The target is a bacterial putative restriction endonuclease domain-containing protein.

Target sequence: MVSQPRPRTATYDDYLALPDEQKAELIDGVLYLMSGPKGRHVRVASILTVLLGARFGLRDGPSGDGPGGWWILAEPEVHLRLDRRVVRPDLAGWRRDRMAAPPSDTHKFTVVPDWICEVLSPSTASKDNIVKMPRYLEAGVQWAWIVDPVAQRVDVFRAGDGEWEEVGGFEGALVARIPPFDAVDLDLGPCWG

Starting minibinder sequence: MDLEELKQLQKEFNTAKKYTEPGANVIAIVPKEYADELSKLPNVDVYKNEDDDTATAVIYPER

The two are predicted to dock like this:
């Protein structure tokens, strides 16, 4: 039997070569395959996008709609390191004073988000916790949500000194003020059905 | 074990084997329950992770 050579560093060209329907992330020379999301995952991610987008994502600042001041975007291609650390969080948020506008002519988001949100599935849970969360922290992401559709739970983490600090867990059909979006009450009930 | 999810993982692994450059480091992290079946695919090695309910699949692109 011929021994297999050591794997080569995967590149952004390898990432681009995959067909459009094959989701993937490129993290430090490793191309991680992602499965397409199941219906419950899609529902949770979509409803969170509406809930947060409506109150925080429509305007530069406060209005009758809510506090504004954010970009709340679904499945952006985020380059924590250009072409070498490429992630696709389910949602990401930027304060508008840190990113005046999303890119128009490229799909690459090179400004580090202030907030990310990962909606768990069986095929992503370990990667989100072991591979992605440390890289988000290293890149300077300040807030992370880990959302478990099965447990019907949102776990909230804040960047601390060299580690993620869990600052809250929000379970079930709860109406709550959930950091960093604690200026408004969020009704989690529609996320769970 | 969800057999529809297994079939989807097998399809995704075969797609990756076809489209990525030979020798590229291609990995999937999957639920451990699928490890034995996924290891039966050609050009796939699967390593069960000790610390959680996942396994690491290494996919070798076709030449």
């Amino acid at each position: 039997m011929v021994s297999q050579p050591r794997p080569r560093t995967a590149t952004y060209d390898d990432y681009l070569a995959l067909p459009d329907e094959q989701k993937a992330e490129l993290i430090d020379g490793v191309l991680y395959l992602m499965s397409g999301p199941k219906g419950r995952h899609v529902r949770v991610a979509s409803i969170l996008t509406v809930l947060l987008g409506a109150r925080f994502g429509l305007r530069d600042g406060p209005s009758g709609d809510g506090p504004g001041g954010w970009w709340i975007l679904a499945e952006p291609e985020v380059h924590l390191r250009l072409d070498r650390r490429v992630v696709r969080p389910d949602l990401a948020g930027w304060r508008r004073d840190r990113m005046a506008a999303p890119p128009s002519d490229t799909h690459k988001f090179t400004v580090v988000p202030d907030w990310i949100c990962e909606v768990l599935s069986p095929s992503t849970a370990s990667k989100d916790n072991i591979v992605k969360m440390p890289r988000y922290l290293e890149a300077g992401v300040q807030w992370a949500w880990i959302v478990d559709p099965v447990a019907q739970r949102v776990d909230v983490f804040r960047a601390g000194d060299g580690e993620w600090e869990e600052v809250g867990g929000f379970e079930g059909a709860l109406v709550a003020r959930i950091p960093p979006f604690d200026a408004v009450d969020l009704d989690l009930g529609p996320c769970w059905g | 074990m969800d057999l529809e999810e297994l079939k989807q993982l097998q399809k995704e692994f075969n797609t990756a084997k076809k489209y990525t450059e030979p020798g590229a480091n291609v990995i999937a992290i999957v639920p451990k329950e699928y490890a034995d079946e996924l290891s039966k695919l050609p050009n796939v090695d699967v390593y069960k992770n000790e610390d959680d309910d996942t396994a690491t699949a290494v996919i070798y692109p076709e030449r």

Every structure and binding outcome here comes from computation, and none from experiment.

Round 1 applies p.Lys7Arg+p.Glu21Lys+p.Ile29Tyr+p.Ser39Ala to the starting binder. Its strand residue Ile29 rests on target Tyr32, the backbone of loop residue Glu21 hydrogen-bonds to target Asp14, and helical Lys7 and Ser39 make no lasting contact. The bottom line on this set is greatly improved predicted binding, and it becomes the current lead. Binder Tyr29 keeps target Tyr32 and also reaches Thr124, Lys127 and Val131. Binder Lys21 only grazes the target, Arg7 and Ala39 stay clear, and the loop rearranges its hydrogen bonds around target Arg8 and Thr9. The aromatic ring's wider reach plausibly helps, though no mutation is isolated.

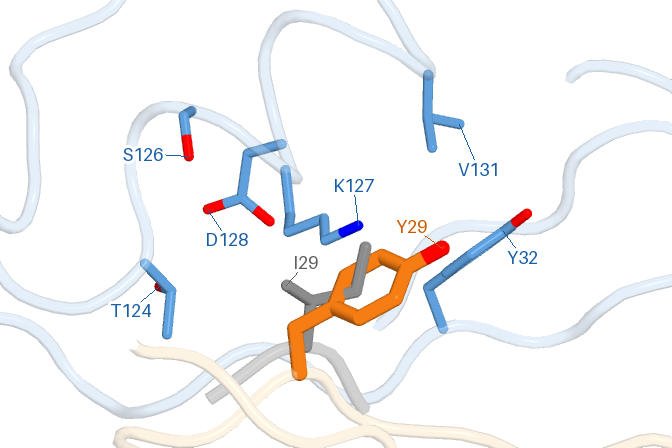
p.Ile29Tyr, with the old side chain gray, the new one orange, and target residues including Tyr32, Thr124, Lys127 and Val131 blue. Here and below, any dashes link polar atoms that lie close in one sampled model; a bond that most other predictions lack is treated as absent in the text.

Round 2 tries p.Ala28Trp in the binder's strand, where alanine just brushes target Leu33. Predicted binding after this mutation is much weaker, and it is dropped. The binder can no longer be placed reliably. Its neighboring Ile27 pairs with the target's backbone, so a bulky indole may hold the strands apart.

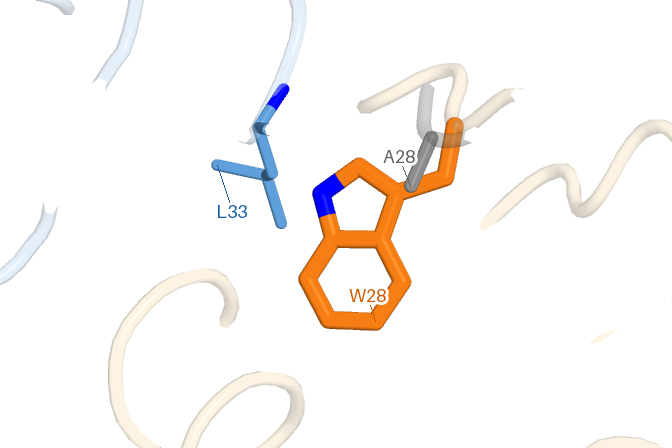
p.Ala28Trp overlaid on the current lead's pose, beside target Leu33.

Round 3 combines p.Glu12Asp+p.Lys21Ala+p.Ala28Ile+p.Asp52Pro. In the binder, helical Glu12 lies against target Gln22, loop residue Asp52 forms a salt bridge with target Lys127, and Lys21 and Ala28 make marginal contact. The combination renders the binder far less potent in predicted binding and is discarded. No dependable pose emerges. Crowding at position 28 would fit the tryptophan result, but shortening one acid or removing the other could also be responsible.

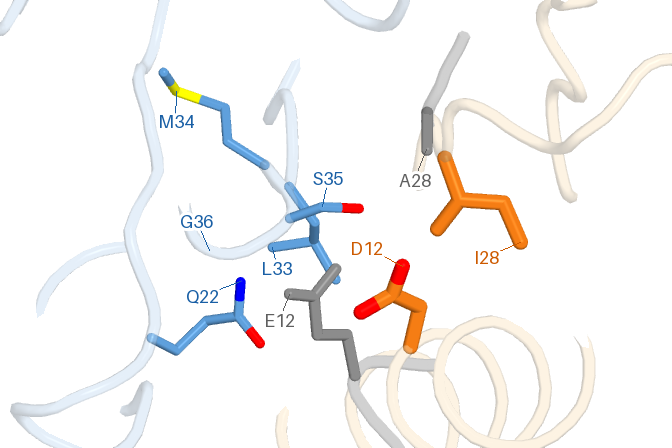
p.Glu12Asp+p.Ala28Ile with target Gln22, Leu33 and Ser35.

Round 4 makes p.Glu12Tyr alone, replacing the glutamate that meets target Gln22. The bottom line is much poorer predicted binding, so the current lead stands. The variant's placement is uncertain. Perhaps this site suits a long, flexible polar chain better than a rigid ring.

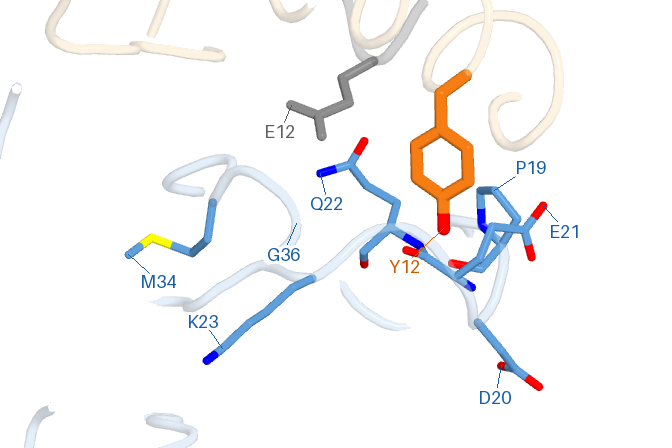
p.Glu12Tyr superimposed on the current lead's pose, near target Pro19, Gln22 and Met34.

Round 5 introduces p.Ala16Val+p.Ala24Val+p.Asp52Asn+p.Tyr60Leu. The binder's helical Ala16 sits on target Leu33, and its Asp52 pairs with target Lys127. Its loop residues Ala24 and Tyr60 meet target Arg8, by a backbone hydrogen bond and by packing, respectively. Modelled binding afterward is about the same, and the set is not kept. The pose shifts, bringing binder Val16 to target Gln22 and binder Val24 to target Arg8 and Asp14. The salt bridge disappears, and binder Leu60 only skims target Gln4. Gains and losses may cancel.

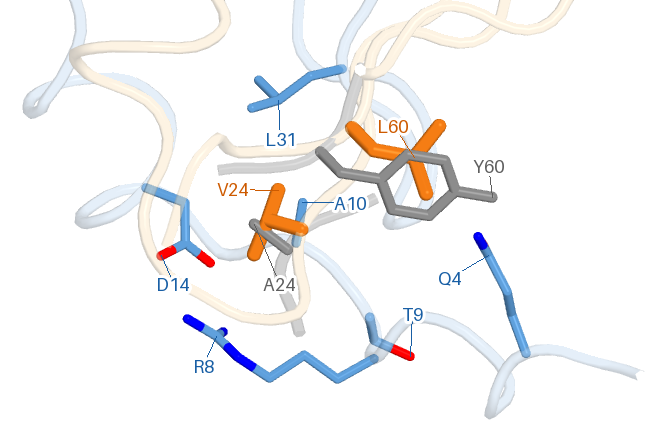
p.Ala24Val+p.Tyr60Leu with target Gln4, Arg8 and Asp14.

Round 6 tests p.Ile27Thr. This strand isoleucine lies against target Val30 and Tyr32 while its backbone hydrogen-bonds to those of target Leu31 and Leu33. The mutation renders the binder far less potent in computed binding, and isoleucine stays. No reliable pose remains. Threonine keeps the branching that suits a strand, so the likely cost is lost hydrophobic cover over the paired backbones.

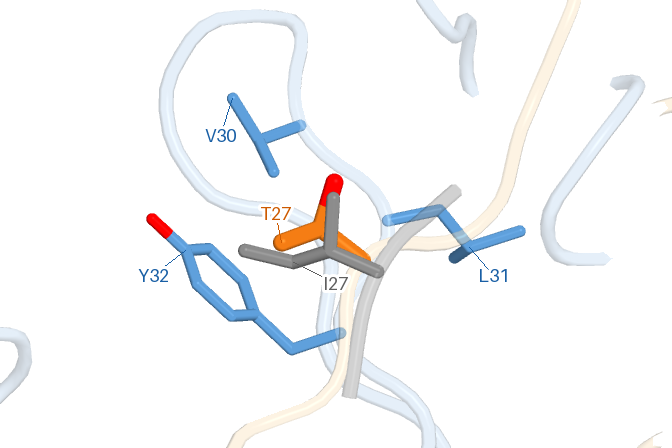
p.Ile27Thr placed on the current lead's pose, against target Val30, Leu31 and Tyr32.

Round 7 brings p.Asp2Glu+p.Phe13Met+p.Ala24Val+p.Val30Ala. In the binder, Asp2 has no stable contact, helical Phe13 leans on target Leu33, Ala24 hydrogen-bonds to target Arg8, and strand residue Val30 grazes target Thr124. Binding after these mutations is predicted to be much weaker, and none is kept. In a shifted pose, binder Met13 loses contact, binder Val24 meets target Ala10 and Asp14, and loop hydrogen bonds to target Arg8 and Thr9 vanish. Since round 5 accommodates Val24, losing the phenyl ring may matter, but the causes cannot be separated.

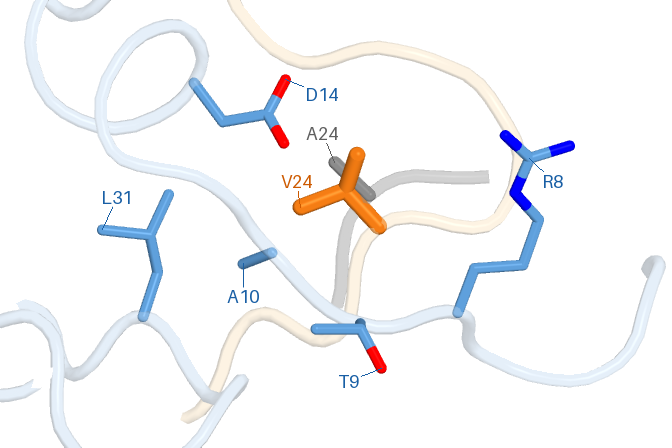
p.Ala24Val among target Arg8, Thr9, Ala10 and Asp14.

Round 8 makes p.Tyr60Lys, replacing the loop ring that rests on target Arg8. The bottom line is poorer predicted binding, and tyrosine is retained. Binder Lys60 finds no lasting partner, and binder residues 23 to 25 lose hydrogen bonds to target Arg8 and Thr9. A positive charge near the arginine may be unfavorable in a way that round 5's neutral leucine is not.

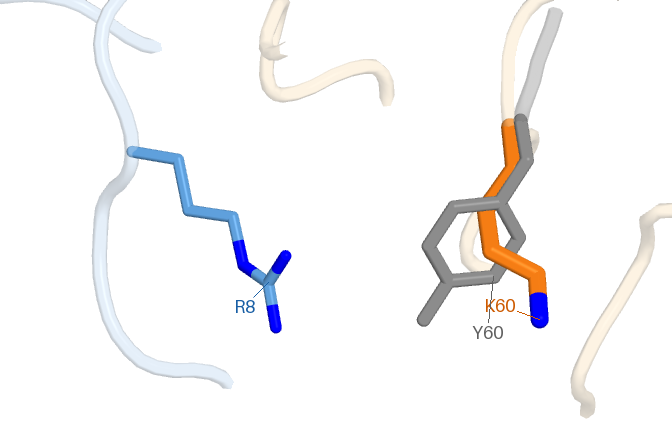
p.Tyr60Lys beside target Arg8.

Round 9 tries p.Ala24Leu at the loop alanine whose backbone bonds to target Arg8. Expected binding afterward is much weaker, leaving the current lead unchanged. The model settles on no trustworthy arrangement. Leucine may be too long for a space that can take valine with a shift in pose.

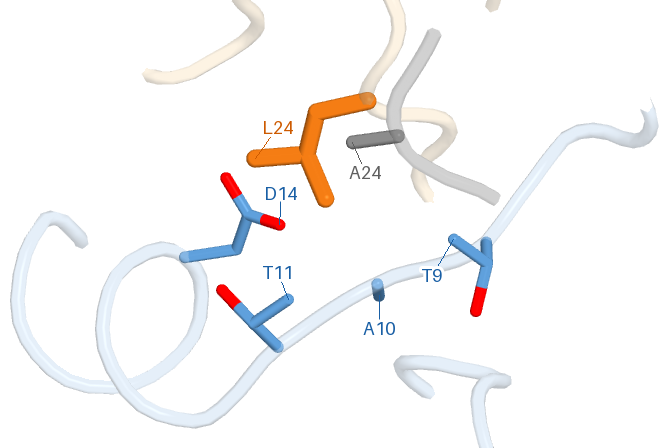
p.Ala24Leu overlaid on the current lead's pose, near target Thr9, Ala10 and Asp14.

Round 10 tests p.Lys21Arg, where the binder's lysine lightly touches target Asp14. The swap renders the binder far less potent in predicted binding and is set aside. The variant has no dependable placement, and the lysine's marginal contact does not explain so large an effect.

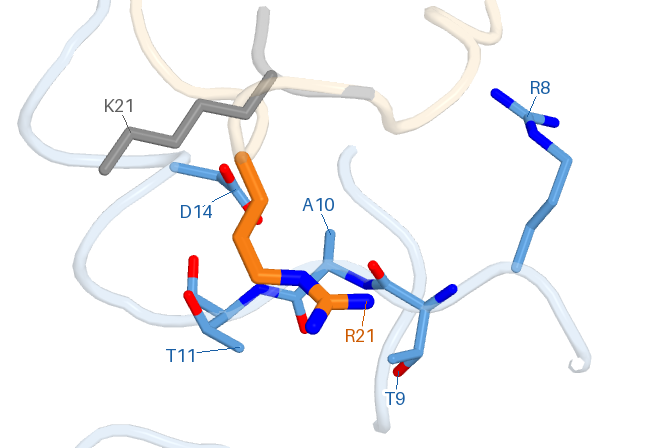
p.Lys21Arg superimposed on the current lead's pose, near target Arg8, Thr11 and Asp14.

Round 11 introduces p.Thr20Val just past the binder's first helix, where threonine makes no persistent contact. The bottom line is improved predicted binding, and this variant becomes the current lead. Binder Val20 nestles against target Asp14, Leu18 and Leu31. The backbones of binder Lys21, Pro22 and Gly23 now hydrogen-bond to target Arg8, replacing several earlier loop bonds. Exchanging a hydroxyl for a methyl preserves shape and probably lets the side chain settle against the leucines without burying a polar group.

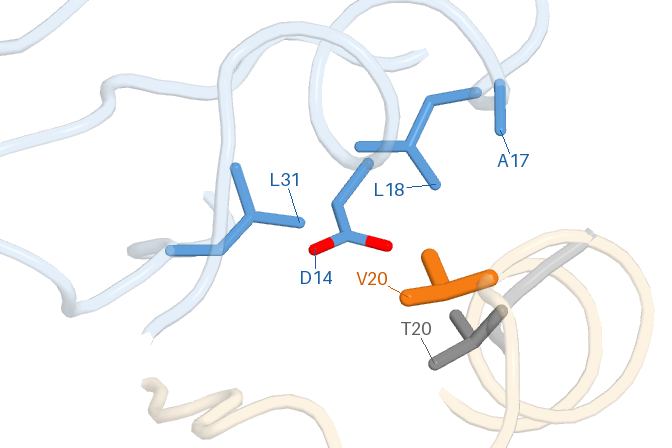
p.Thr20Val with target Asp14, Ala17, Leu18 and Leu31.

Round 12 makes p.Asn25Asp. This loop asparagine contacts target Pro7 and Val30 and pairs its backbone with target Arg8 and Leu31. Computed binding after the mutation is weaker, so asparagine stays. Binder Asp25 holds target Val30 and Leu31 but loses Pro7 and Arg8. A charged carboxylate is harder to strip of water than an amide, which may loosen the loop from this nonpolar patch.

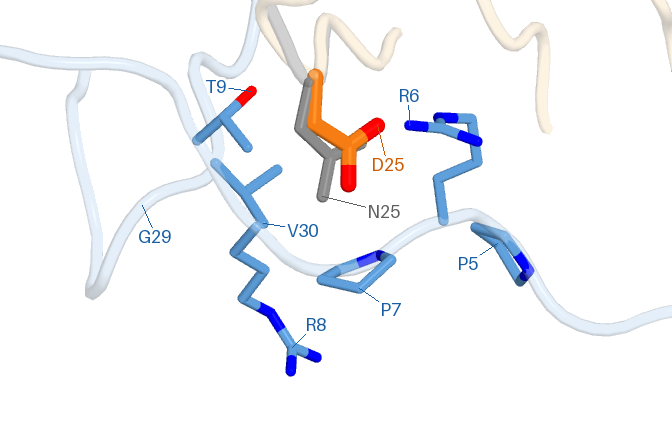
p.Asn25Asp near target Pro7, Arg8 and Val30.

Round 13 tries p.Leu9Val in the binder's first helix, where leucine skims target Ser35. The mutation leaves predicted potency about where it was and is not adopted. Valine makes the same faint contact, while binder Phe13 and Ile59 gain contact with target Leu33. Position 9 seems peripheral.

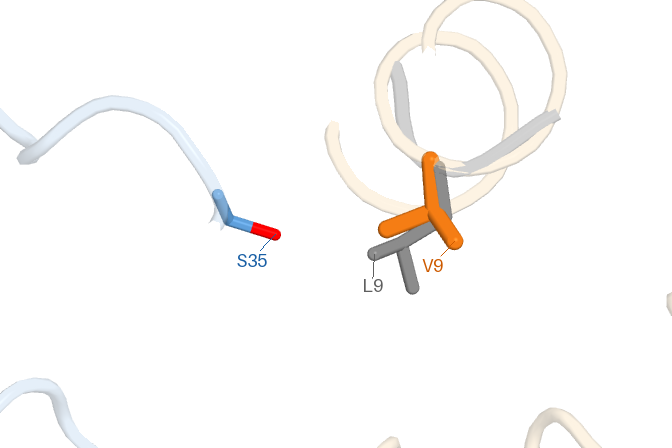
p.Leu9Val beside target Ser35.

Round 14 tests p.Ala16Met at the helical alanine resting on target Leu33. The bottom line is predicted binding essentially unaffected, and alanine remains. Methionine reaches target Leu18 as well as Leu33, but binder Glu12 loses target Gln22 and Ser35, and binder Thr15 loses target Pro19. The extra hydrophobic contact appears to be paid for along the helix.

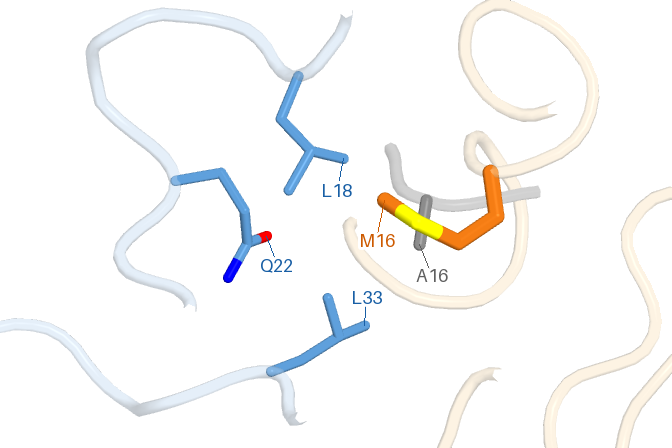
p.Ala16Met with target Leu18, Gln22 and Leu33.

Round 15 makes p.Tyr19Lys, replacing a helical ring that lies on target Pro19. Modelled binding afterward is about the same, so the current lead holds. Binder Lys19 merely brushes target Ala17, and the backbone of binder Lys21 gains a hydrogen bond to target Asp14. The ring's contact is apparently either modest or compensated.

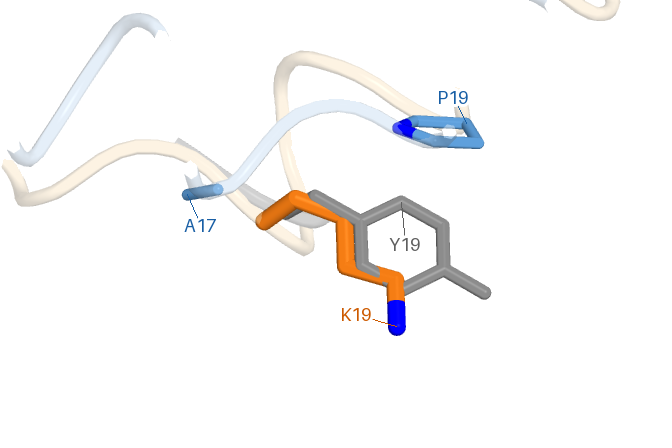
p.Tyr19Lys near target Ala17 and Pro19.

Round 16 combines p.Glu5Met+p.Tyr19Phe+p.Ala24Ile+p.Tyr60Thr. The binder's helical Glu5 forms a salt bridge with target Lys38, while its Tyr19, Ala24 and Tyr60 touch target Pro19, Ala10 and Gln4, respectively. The set renders the binder far less potent in predicted binding and is dropped. Binder Met5 meets target Lys38 without charge pairing, binder Phe19 and Ile24 broaden their contacts, and binder Thr60 disengages. Hydrogen bonds from binder Glu12 to target Ser35 and binder Lys21 to target Arg8 are lost, as is binder Val20's contact with target Asp14. Loop crowding and the missing salt bridge are plausible causes, though neither is isolated.

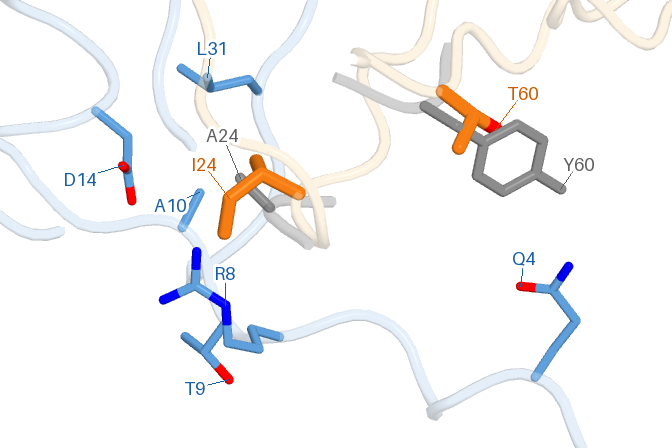
p.Ala24Ile+p.Tyr60Thr with target Gln4, Arg8, Ala10 and Asp14.

The best design overall is the one from round 11. It carries p.Lys7Arg+p.Thr20Val+p.Glu21Lys+p.Ile29Tyr+p.Ser39Ala, has a confidently modelled interface, and is predicted to bind far better than the start.

Final sequence: MDLEELRQLQKEFNTAKKYVKPGANVIAYVPKEYADELAKLPNVDVYKNEDDDTATAVIYPER

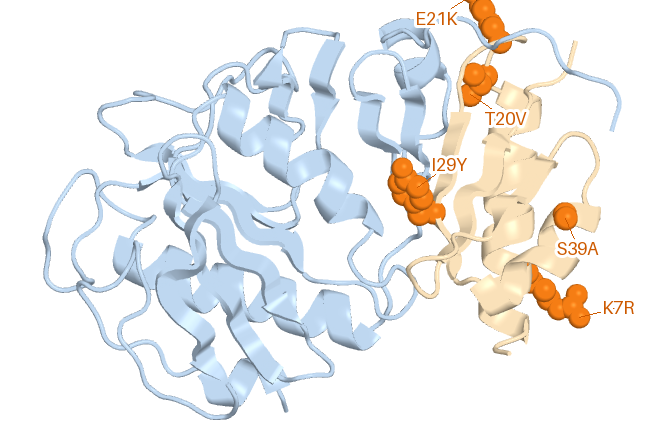
The final complex, with the target pale blue, the binder pale orange, and side chains that differ from the start as orange spheres.

The predictions favor a binder that pairs its backbone with target Leu31 and Leu33 and covers that strand with hydrophobic side chains, here Val26 and Ile27. They favor a compact nonpolar residue at binder position 20, against target Leu18 and Leu31, and probably a tyrosine at 29, spanning target Tyr32, Lys127 and Val131. The intervening loop hydrogen-bonds to target Arg8 through its backbone and fares well with small Ala24 and neutral Asn25. Around this core, the best design keeps binder Glu12 against target Gln22 and Ser35, and salt bridges from binder Glu5 and Asp52 to target Lys38 and Lys127, although neither bridge is tested alone.

Binder positions 9, 16 and 19 tolerate the single mutations tried, without predicted gain. The predictions argue against bulk at 28, leucine at 24, threonine at 27, aspartate at 25, tyrosine at 12, lysine at 60 and, for reasons that remain unclear, arginine at 21.